The target is a Cro/C1-type helix-turn-helix domain protein.

Target sequence: MTGIEAIKQNMTLAELSRRLGITRGAVAQWKAKIPAERVLQIEKVTGIDRSILRPDLFSEEGHSA

Starting nanobody (VHH), numbered sequentially like the target: EVQLAESGGGLVEPGGSLRLSCAASGRLGRRYGMGWGRQAPGKQRELVATITSDGSLDYVDSVKGRFTISRDNAKNTVYLQMNSLKPEDTAVYYCNANWFDSSGTPRASWGQGTQVTVSS

Computed backbone of the complex, before any changes:
């Protein structure tokens, strides 16, 4: 599951663009790869962990109850 | 495998307050985000408040200063304190969780919703 697919489970890309203050066209240009500089803001806005958004940049470690 | 149970909705007058709770049943792990969405009749569901695994908060502009999200990690419970409620806050409020299952696979859940009605 890509980071973009994960976002779509929580909000539309139109809503994401509004929350980020950028155009829908700008979000559409990302295709399947979220720009590194936006990952932490998107994590905050969506609640989706940064390692899901860009697994090549962030590793997921450790789970506990 | 994680179920979300919302509570605390109801009917309130404009200017009033409500506190919503969402308890997660099951194992969320250490890295999970939670939040609240709402859906008014005829509209799309919108996330209104989120709390990330590291405790960062975000709110949609229409609720900033009025709504506060918080989390009790020991209970796997998230809360939404809603103050200064307006008729336009009327909606079904859904709890949201984004977590990793025991295999490390990312998962998302939404609860069944709790109705909030703000009306005189």
């Amino acid at each position: 599951m890509t980071g973009i697919e994960a976002i779509k489970q929580n909000m539309t890309l139109a809503e994401l663009s509004r929350r980020l203050g950028i155009t829908r066209g700008a979000v559409a240009q990302w295709k399947a790869k979220i720009p590194a500089e936006r990952v932490l803001q998107i994590e905050k806005v969506t609640g989706i962990d940064r390692s899901i958004l860009r697994p090549d940049l962030f590793s997921e470690e450790g789970h506990s109850a | 495998e994680v179920q979300l149970a919302e509570s605390g909705g109801g009917l309130v007058e404009p200017g009033g307050s409500l506190r919503l709770s969402c308890a997660a049943s099951g194992r969320l792990g250490r890295r999970y985000g939670m939040g609240w969405g709402r859906q008014a009749p005829g509209k799309q569901r919108e996330l209104v408040a989120t709390i990330t695994s590291d405790g960062s908060l975000d709110y949609v502009d229409s609720v900033k200063g009025r709504f506060t999200i918080s989390r009790d990690n020991a209970k796997n419970t998230v809360y939404l304190q809603m103050n200064s409620l307006k008729p336009e806050d009327t909606a079904v409020y859904y709890c949201n969780a984004n977590w990793f299952d025991s295999s490390g696979t990312p998962r998302a859940s939404w609860g069944q919703g709790t109705q909030v009605t703000v009306s005189s």

All structures and outcomes here are computed, and none has been measured in an experiment.

## Round 1: position 52

Carrying T to I at position 52, the binder is predicted to interact with the target more strongly than the starting design does. In CDR2, threonine rests against target E43 and K44; isoleucine keeps those contacts and reaches G47, probably filling the space more fully. This variant becomes the baseline.

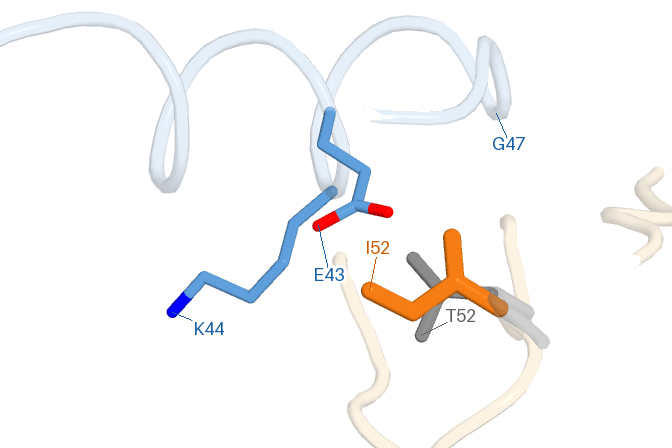
T to I at position 52 beside target E43, K44 and G47, with the old side chain gray, the new one orange and target residues blue. Here and below, any dashes link polar atoms that lie close in one sampled model; the discussion ignores those that don't recur across predictions.

## Round 2: positions 31 and 33

With R to H at position 31 and G to L at position 33 installed in CDR1, the binder is expected to prove far inferior. No reliable pose emerges. Histidine is unlikely to replace arginine's salt bridges to target E43 and D49, and leucine adds bulk where glycine grazes target G47. Either could be responsible, and both are dropped.

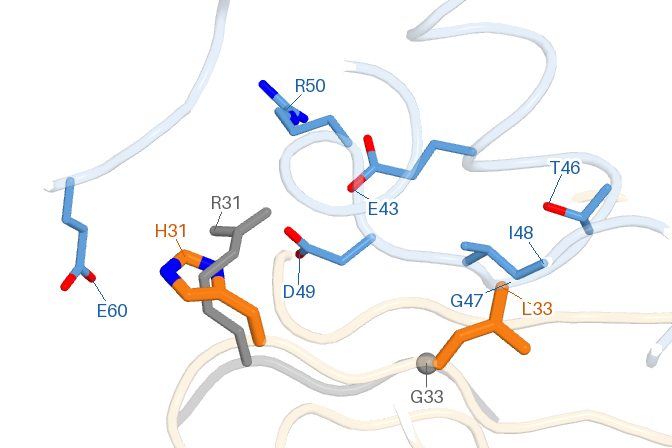
R to H at position 31 and G to L at position 33, overlaid on the baseline pose near target E43, G47 and D49.

## Round 3: position 50

The predicted binding call for T to Q at position 50 is a large loss. This CDR2 threonine hydrogen-bonds to the backbone of target K44. Glutamine may be too long for such close quarters, though the variant has no dependable pose to show it. Threonine stays.

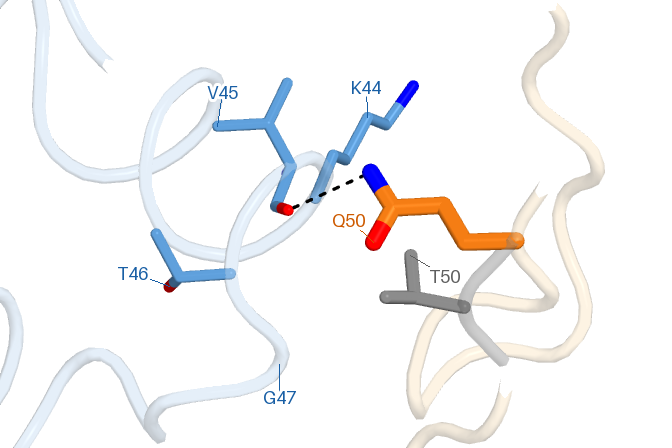
T to Q at position 50, with target K44 through G47.

## Round 4: position 96

N to I at position 96: modelled binding deteriorates versus the baseline. The CDR3 asparagine hydrogen-bonds to target N10, which isoleucine only brushes. Binder A108 gains contact with target Q9, but this apparently does not make up for the lost polar pairing. The edit is discarded.

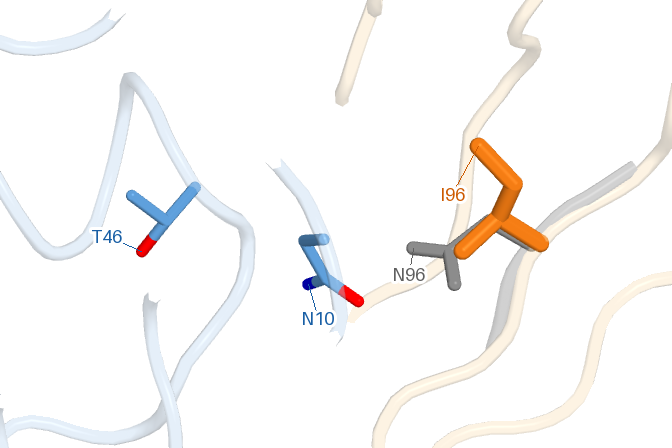
N to I at position 96, with target N10 and T46.

## Round 5: positions 52 and 58

I to L at position 52 and D to V at position 58 are together expected to lower affinity. The pose shifts, and leucine exchanges target K44 for D49. Valine, also in CDR2, cannot keep aspartate's salt bridge to target R19, while binder R31 loses its bridges to target E43 and D49. New hydrogen bonds from binder S53 to target D49 seem poor compensation. Neither edit is kept.

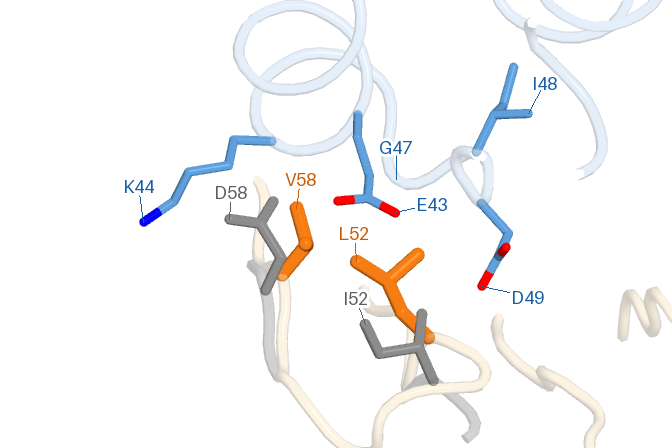
I to L at position 52 and D to V at position 58 near target E43, K44, G47 and D49, with the old binder overlaid on the new pose.

## Round 6: positions 56, 57 and 58

With S to L at position 56, L to F at position 57 and D to F at position 58, the predicted grip is far looser than before. The model cannot place the variant with confidence. These edits put bulky nonpolar groups near target K44 and remove the acid that pairs with target R19, plausibly a poor match for a basic patch. The baseline stands.

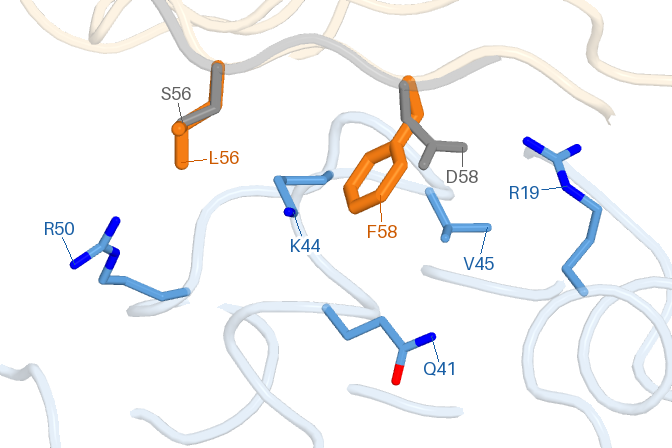
S to L at position 56 and D to F at position 58, overlaid on the baseline pose near target R19, K44 and V45.

## Round 7: position 50

Carrying T to A at position 50, the binder forms a much weaker modelled interaction than the baseline, with no settled pose. Alanine has no hydroxyl to offer the backbone of target K44. Since glutamine also fares badly, neither small size nor polarity alone seems sufficient here. Threonine again stays.

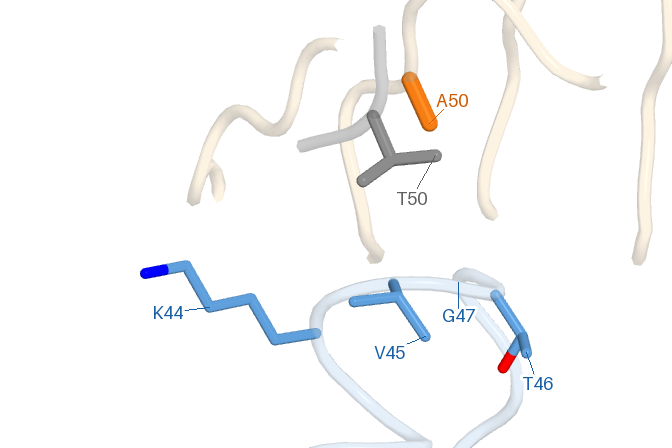
T to A at position 50, with target K44 through G47.

## Round 8: positions 54 and 59

With D to G at position 54 and Y to D at position 59 installed in CDR2, the binder is predicted to be markedly inferior. Its placement becomes uncertain. Glycine forfeits a salt bridge to target R50, while the tyrosine, which only skims target R19, may help support the binder's own fold. The effects cannot be separated, and both edits are dropped.

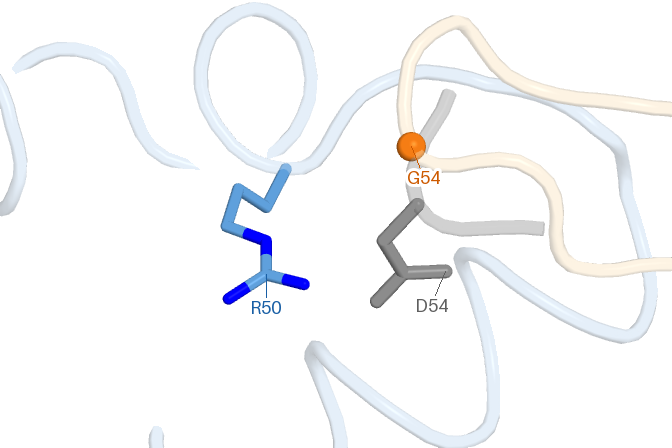
D to G at position 54, with target R50.

## Round 9: positions 50 and 56

The computed binding call for T to S at position 50 with S to G at position 56 is a gain. Binder S50 lightly touches target K44 and G47 without threonine's hydrogen bond, and G56 gives up serine's contact with target K44. Binder N98 also loses its hydrogen bond to target N10.

In exchange, binder D58 gains a salt bridge to target K44, and binder R31 settles against target R50 and E60. The smaller side chains may let these charged neighbours seat better. Both edits enter the baseline, showing that threonine's hydrogen bond is dispensable in this setting.

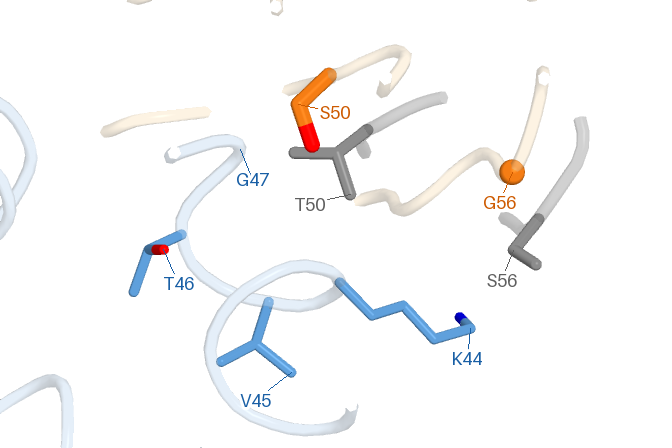
T to S at position 50 and S to G at position 56, with target K44 through G47.

## Round 10: positions 54, 100 and 106

D to E at position 54, F to W at position 100 and P to S at position 106: predicted binding improves over the baseline. Glutamate keeps the salt bridge to target R50 and lies against that residue, although it also nears the like charges of target E43 and E61.

In CDR3, tryptophan retains phenylalanine's contacts with target S51 and I52, leaves E60, and spreads onto P55, G62 and H63. It also hydrogen-bonds to target S51 and the G62 backbone. Serine preserves proline's contacts with target M1 and I52, adding a hydrogen bond to the M1 backbone. Broader packing with added polar bonds plausibly explains the gain, but no edit can be credited alone. All three are carried forward.

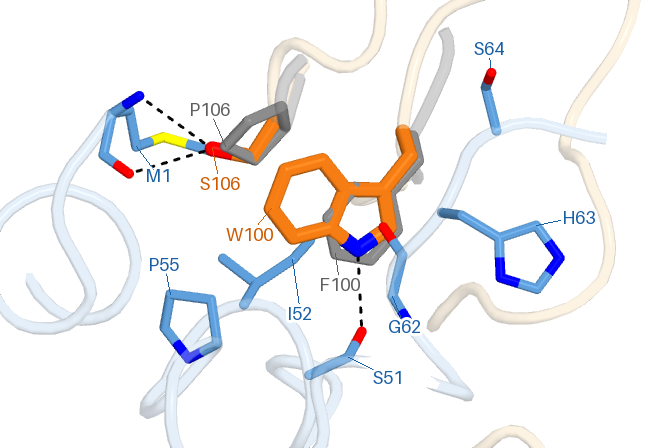
F to W at position 100 and P to S at position 106, with target M1, S51, I52, P55, G62 and H63.

## Round 11: positions 31 and 50

R to Y at position 31 with S to T at position 50 is expected to lower affinity sharply, and no trustworthy pose results. Binder R31 now bridges to target E43, D49 and E61, which neutral tyrosine cannot do. Threonine was tolerated in earlier baselines, so the lost charge is the likelier cause. Neither edit is retained.

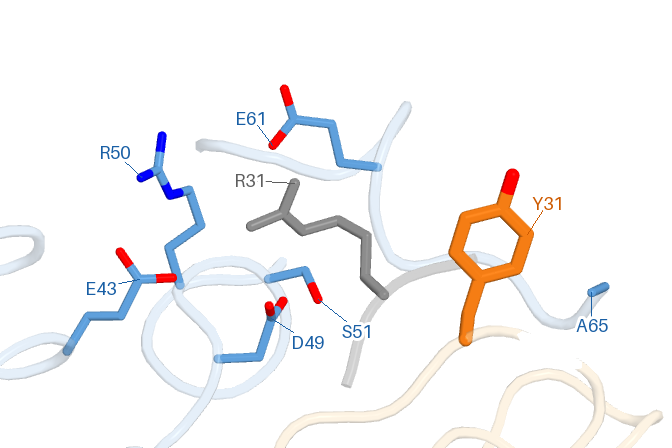
R to Y at position 31, overlaid on the baseline pose near target E43, D49 and E61.

## Round 12: position 106

With S to E at position 106, the computed grip is much looser than before, and the binding arrangement is unresolved. Serine sits against target M1 and I52. As proline also fits here, the trouble is probably a long, charged side chain in a snug, largely nonpolar spot. Serine stays.

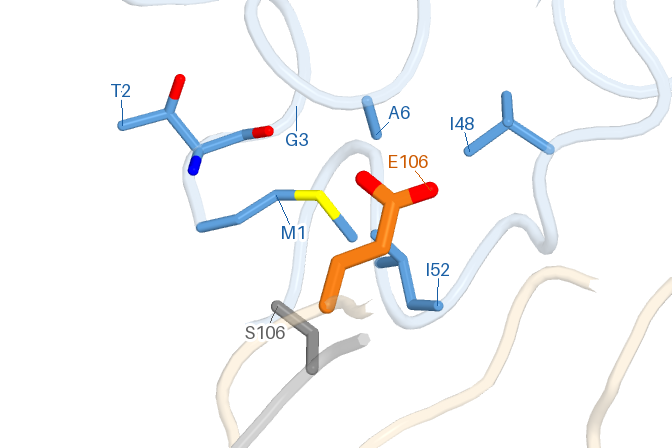
S to E at position 106, overlaid on the baseline pose near target M1 and I52.

## Round 13: positions 31 and 50

Carrying R to P at position 31 and S to Y at position 50, the binder is predicted to interact far more weakly than the baseline. No convincing pose is found. Proline removes the charge facing target E43, D49 and E61, and tyrosine may crowd target K44 and G47. Both edits are set aside.

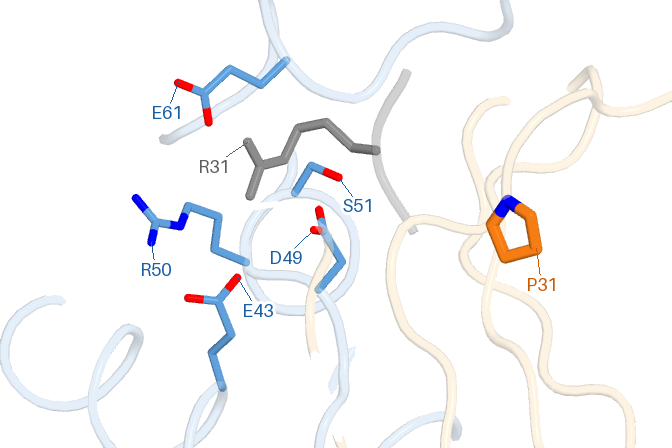
R to P at position 31, overlaid on the baseline pose near target E43, D49 and E61.

## Round 14: positions 29, 54 and 108

With G to D at position 29, E to D at position 54 and A to P at position 108 installed, the binder is expected to be much inferior. It has no dependable pose. Aspartate at 54 paired with target R50 in earlier baselines, so suspicion falls more on the others. Losing glycine may constrain CDR1, and proline may distort CDR3 where alanine meets target M1 and Q9. The baseline is unchanged.

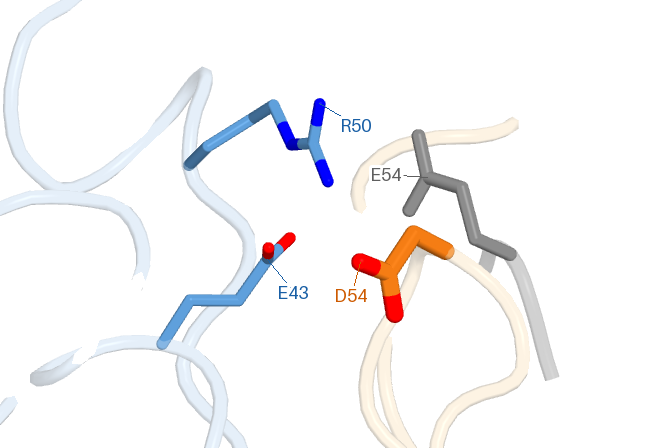
E to D at position 54, overlaid on the baseline pose near target E43 and R50.

## Round 15: positions 50, 58 and 104

The predicted binding call for S to R at position 50, D to T at position 58 and G to H at position 104 is a loss. Each new side chain finds a hydrogen bond on the target: arginine to the G47 backbone, threonine to the K44 and G47 backbone, and the CDR3 histidine to E60. However, position 58 surrenders its salt bridges to target R19 and K44, binder R31 loses target E43, and binder N96 loses its bond to target N10. The old pairings seem worth more, and the edits are dropped.

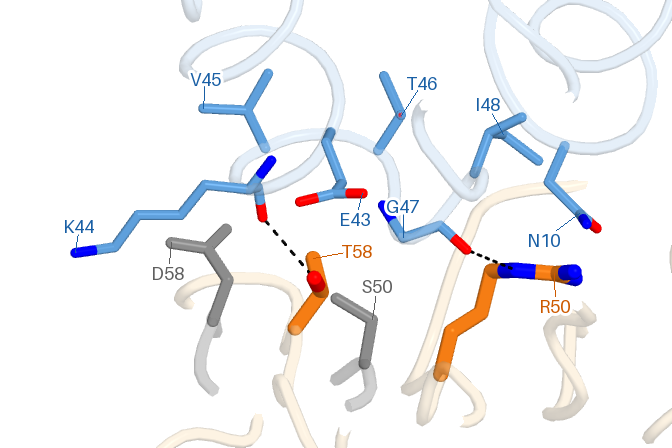
S to R at position 50 and D to T at position 58, with target N10, K44 and G47.

## Round 16: positions 57, 96 and 106

L to E at position 57, N to D at position 96 and S to L at position 106: modelled binding deteriorates steeply versus the baseline. The pose is uncertain, as is the cause. Binder L57 has only marginal contact with target K44, but aspartate may disturb the pairing with target N10, and leucine may be too large beside target M1 and I52. None is kept.

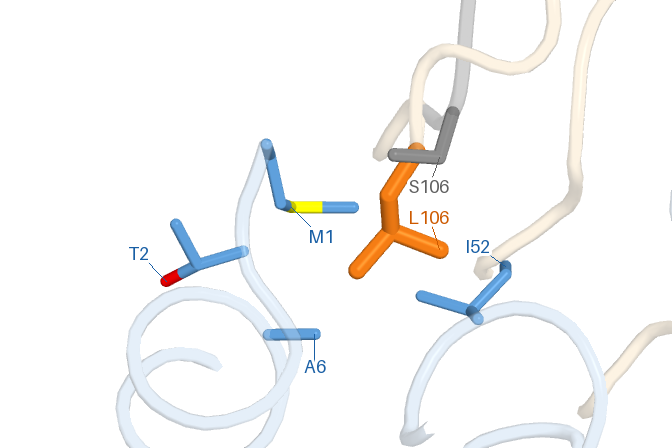
S to L at position 106, overlaid on the baseline pose near target M1 and I52.

## Round 17: positions 32, 58 and 98

Y to W at position 32, D to Y at position 58 and N to L at position 98 are expected to lower affinity greatly. The CDR1 tryptophan, like the tyrosine it replaces, only grazes target D49. Binder Y58 hydrogen-bonds to target R19 but lacks aspartate's salt bridges. In CDR3, leucine still touches target I48 but loses asparagine's hydrogen bonds to the backbone of target G47 and D49. These polar losses probably add up, and the baseline remains.

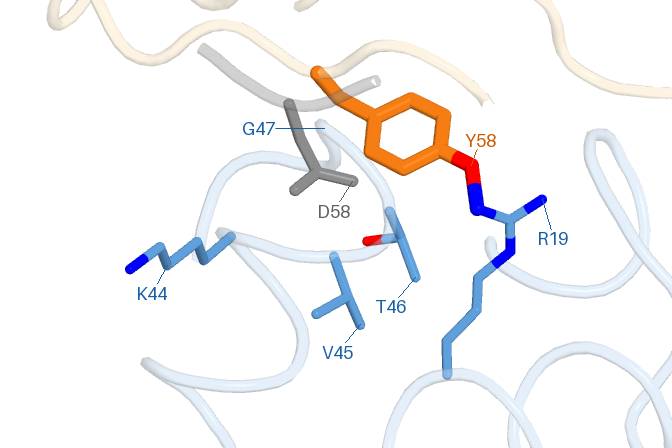
D to Y at position 58, with target R19, K44, V45 and T46.

## Round 18: position 29

With G to H at position 29, the predicted grip is far looser than before, and no clear pose forms. The glycine has no lasting contact with the target, so lost contacts do not explain the result. CDR1 may need its flexibility or small size. Glycine stays.

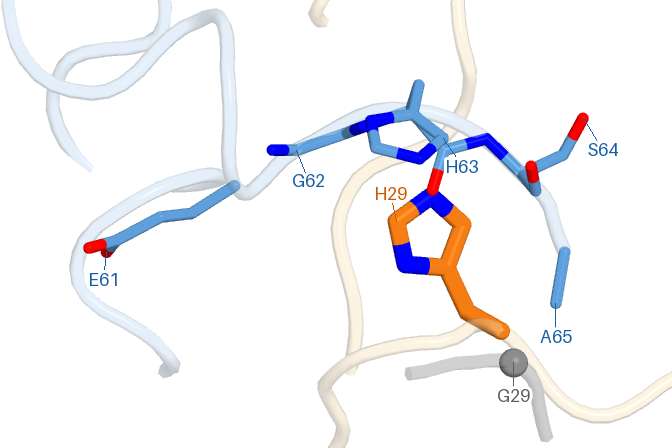
G to H at position 29, overlaid on the baseline pose near target E61 through A65.

## What the target favors

The best design is the baseline from round 10, which combines the edits of rounds 1, 9 and 10. It is predicted to bind far better than the starting nanobody, with a confidently modelled interface.

Final sequence: EVQLAESGGGLVEPGGSLRLSCAASGRLGRRYGMGWGRQAPGKQRELVASIISEGGLDYVDSVKGRFTISRDNAKNTVYLQMNSLKPEDTAVYYCNANWWDSSGTSRASWGQGTQVTVSS

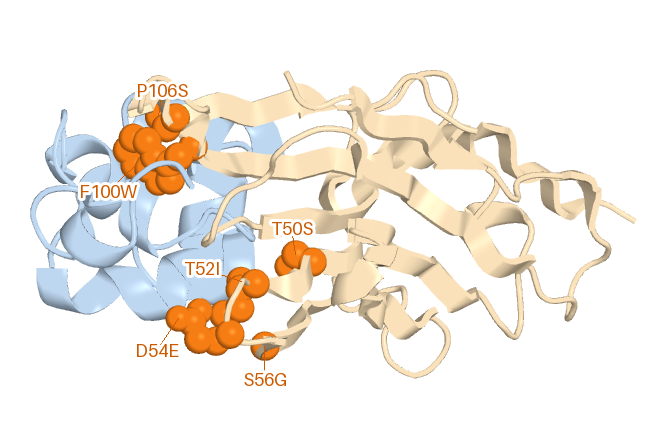
The whole final complex, with the target pale blue, the binder pale orange and side chains that differ from the start as orange spheres.

The predictions favor a binder that matches the target's charged patches: arginine at binder position 31 for target E43, D49 and E61, an acid at 54 for target R50, and aspartate at 58 for target R19 and K44. Every variant that removes one of these charges fares worse, though each also carries other edits. Nearby, CDR2 does best with isoleucine at 52 against target E43 and the compact combination of serine at 50 and glycine at 56.

In CDR3, the models favor asparagine at 96 for target N10 and at 98 for the backbone of target G47 and D49. They pair a broad, hydrogen-bonding tryptophan at 100, covering target S51, I52, P55, G62 and H63, with a small serine at 106 beside target M1. Binder A108 and framework L47 and W110 complete the surface at target M1, Q9, N10 and T46.

The predictions argue against trading salt bridges for neutral contacts, making either asparagine hydrophobic, placing alanine or long side chains at binder position 50, putting glutamate or other bulk at 106, and replacing glycine at 29.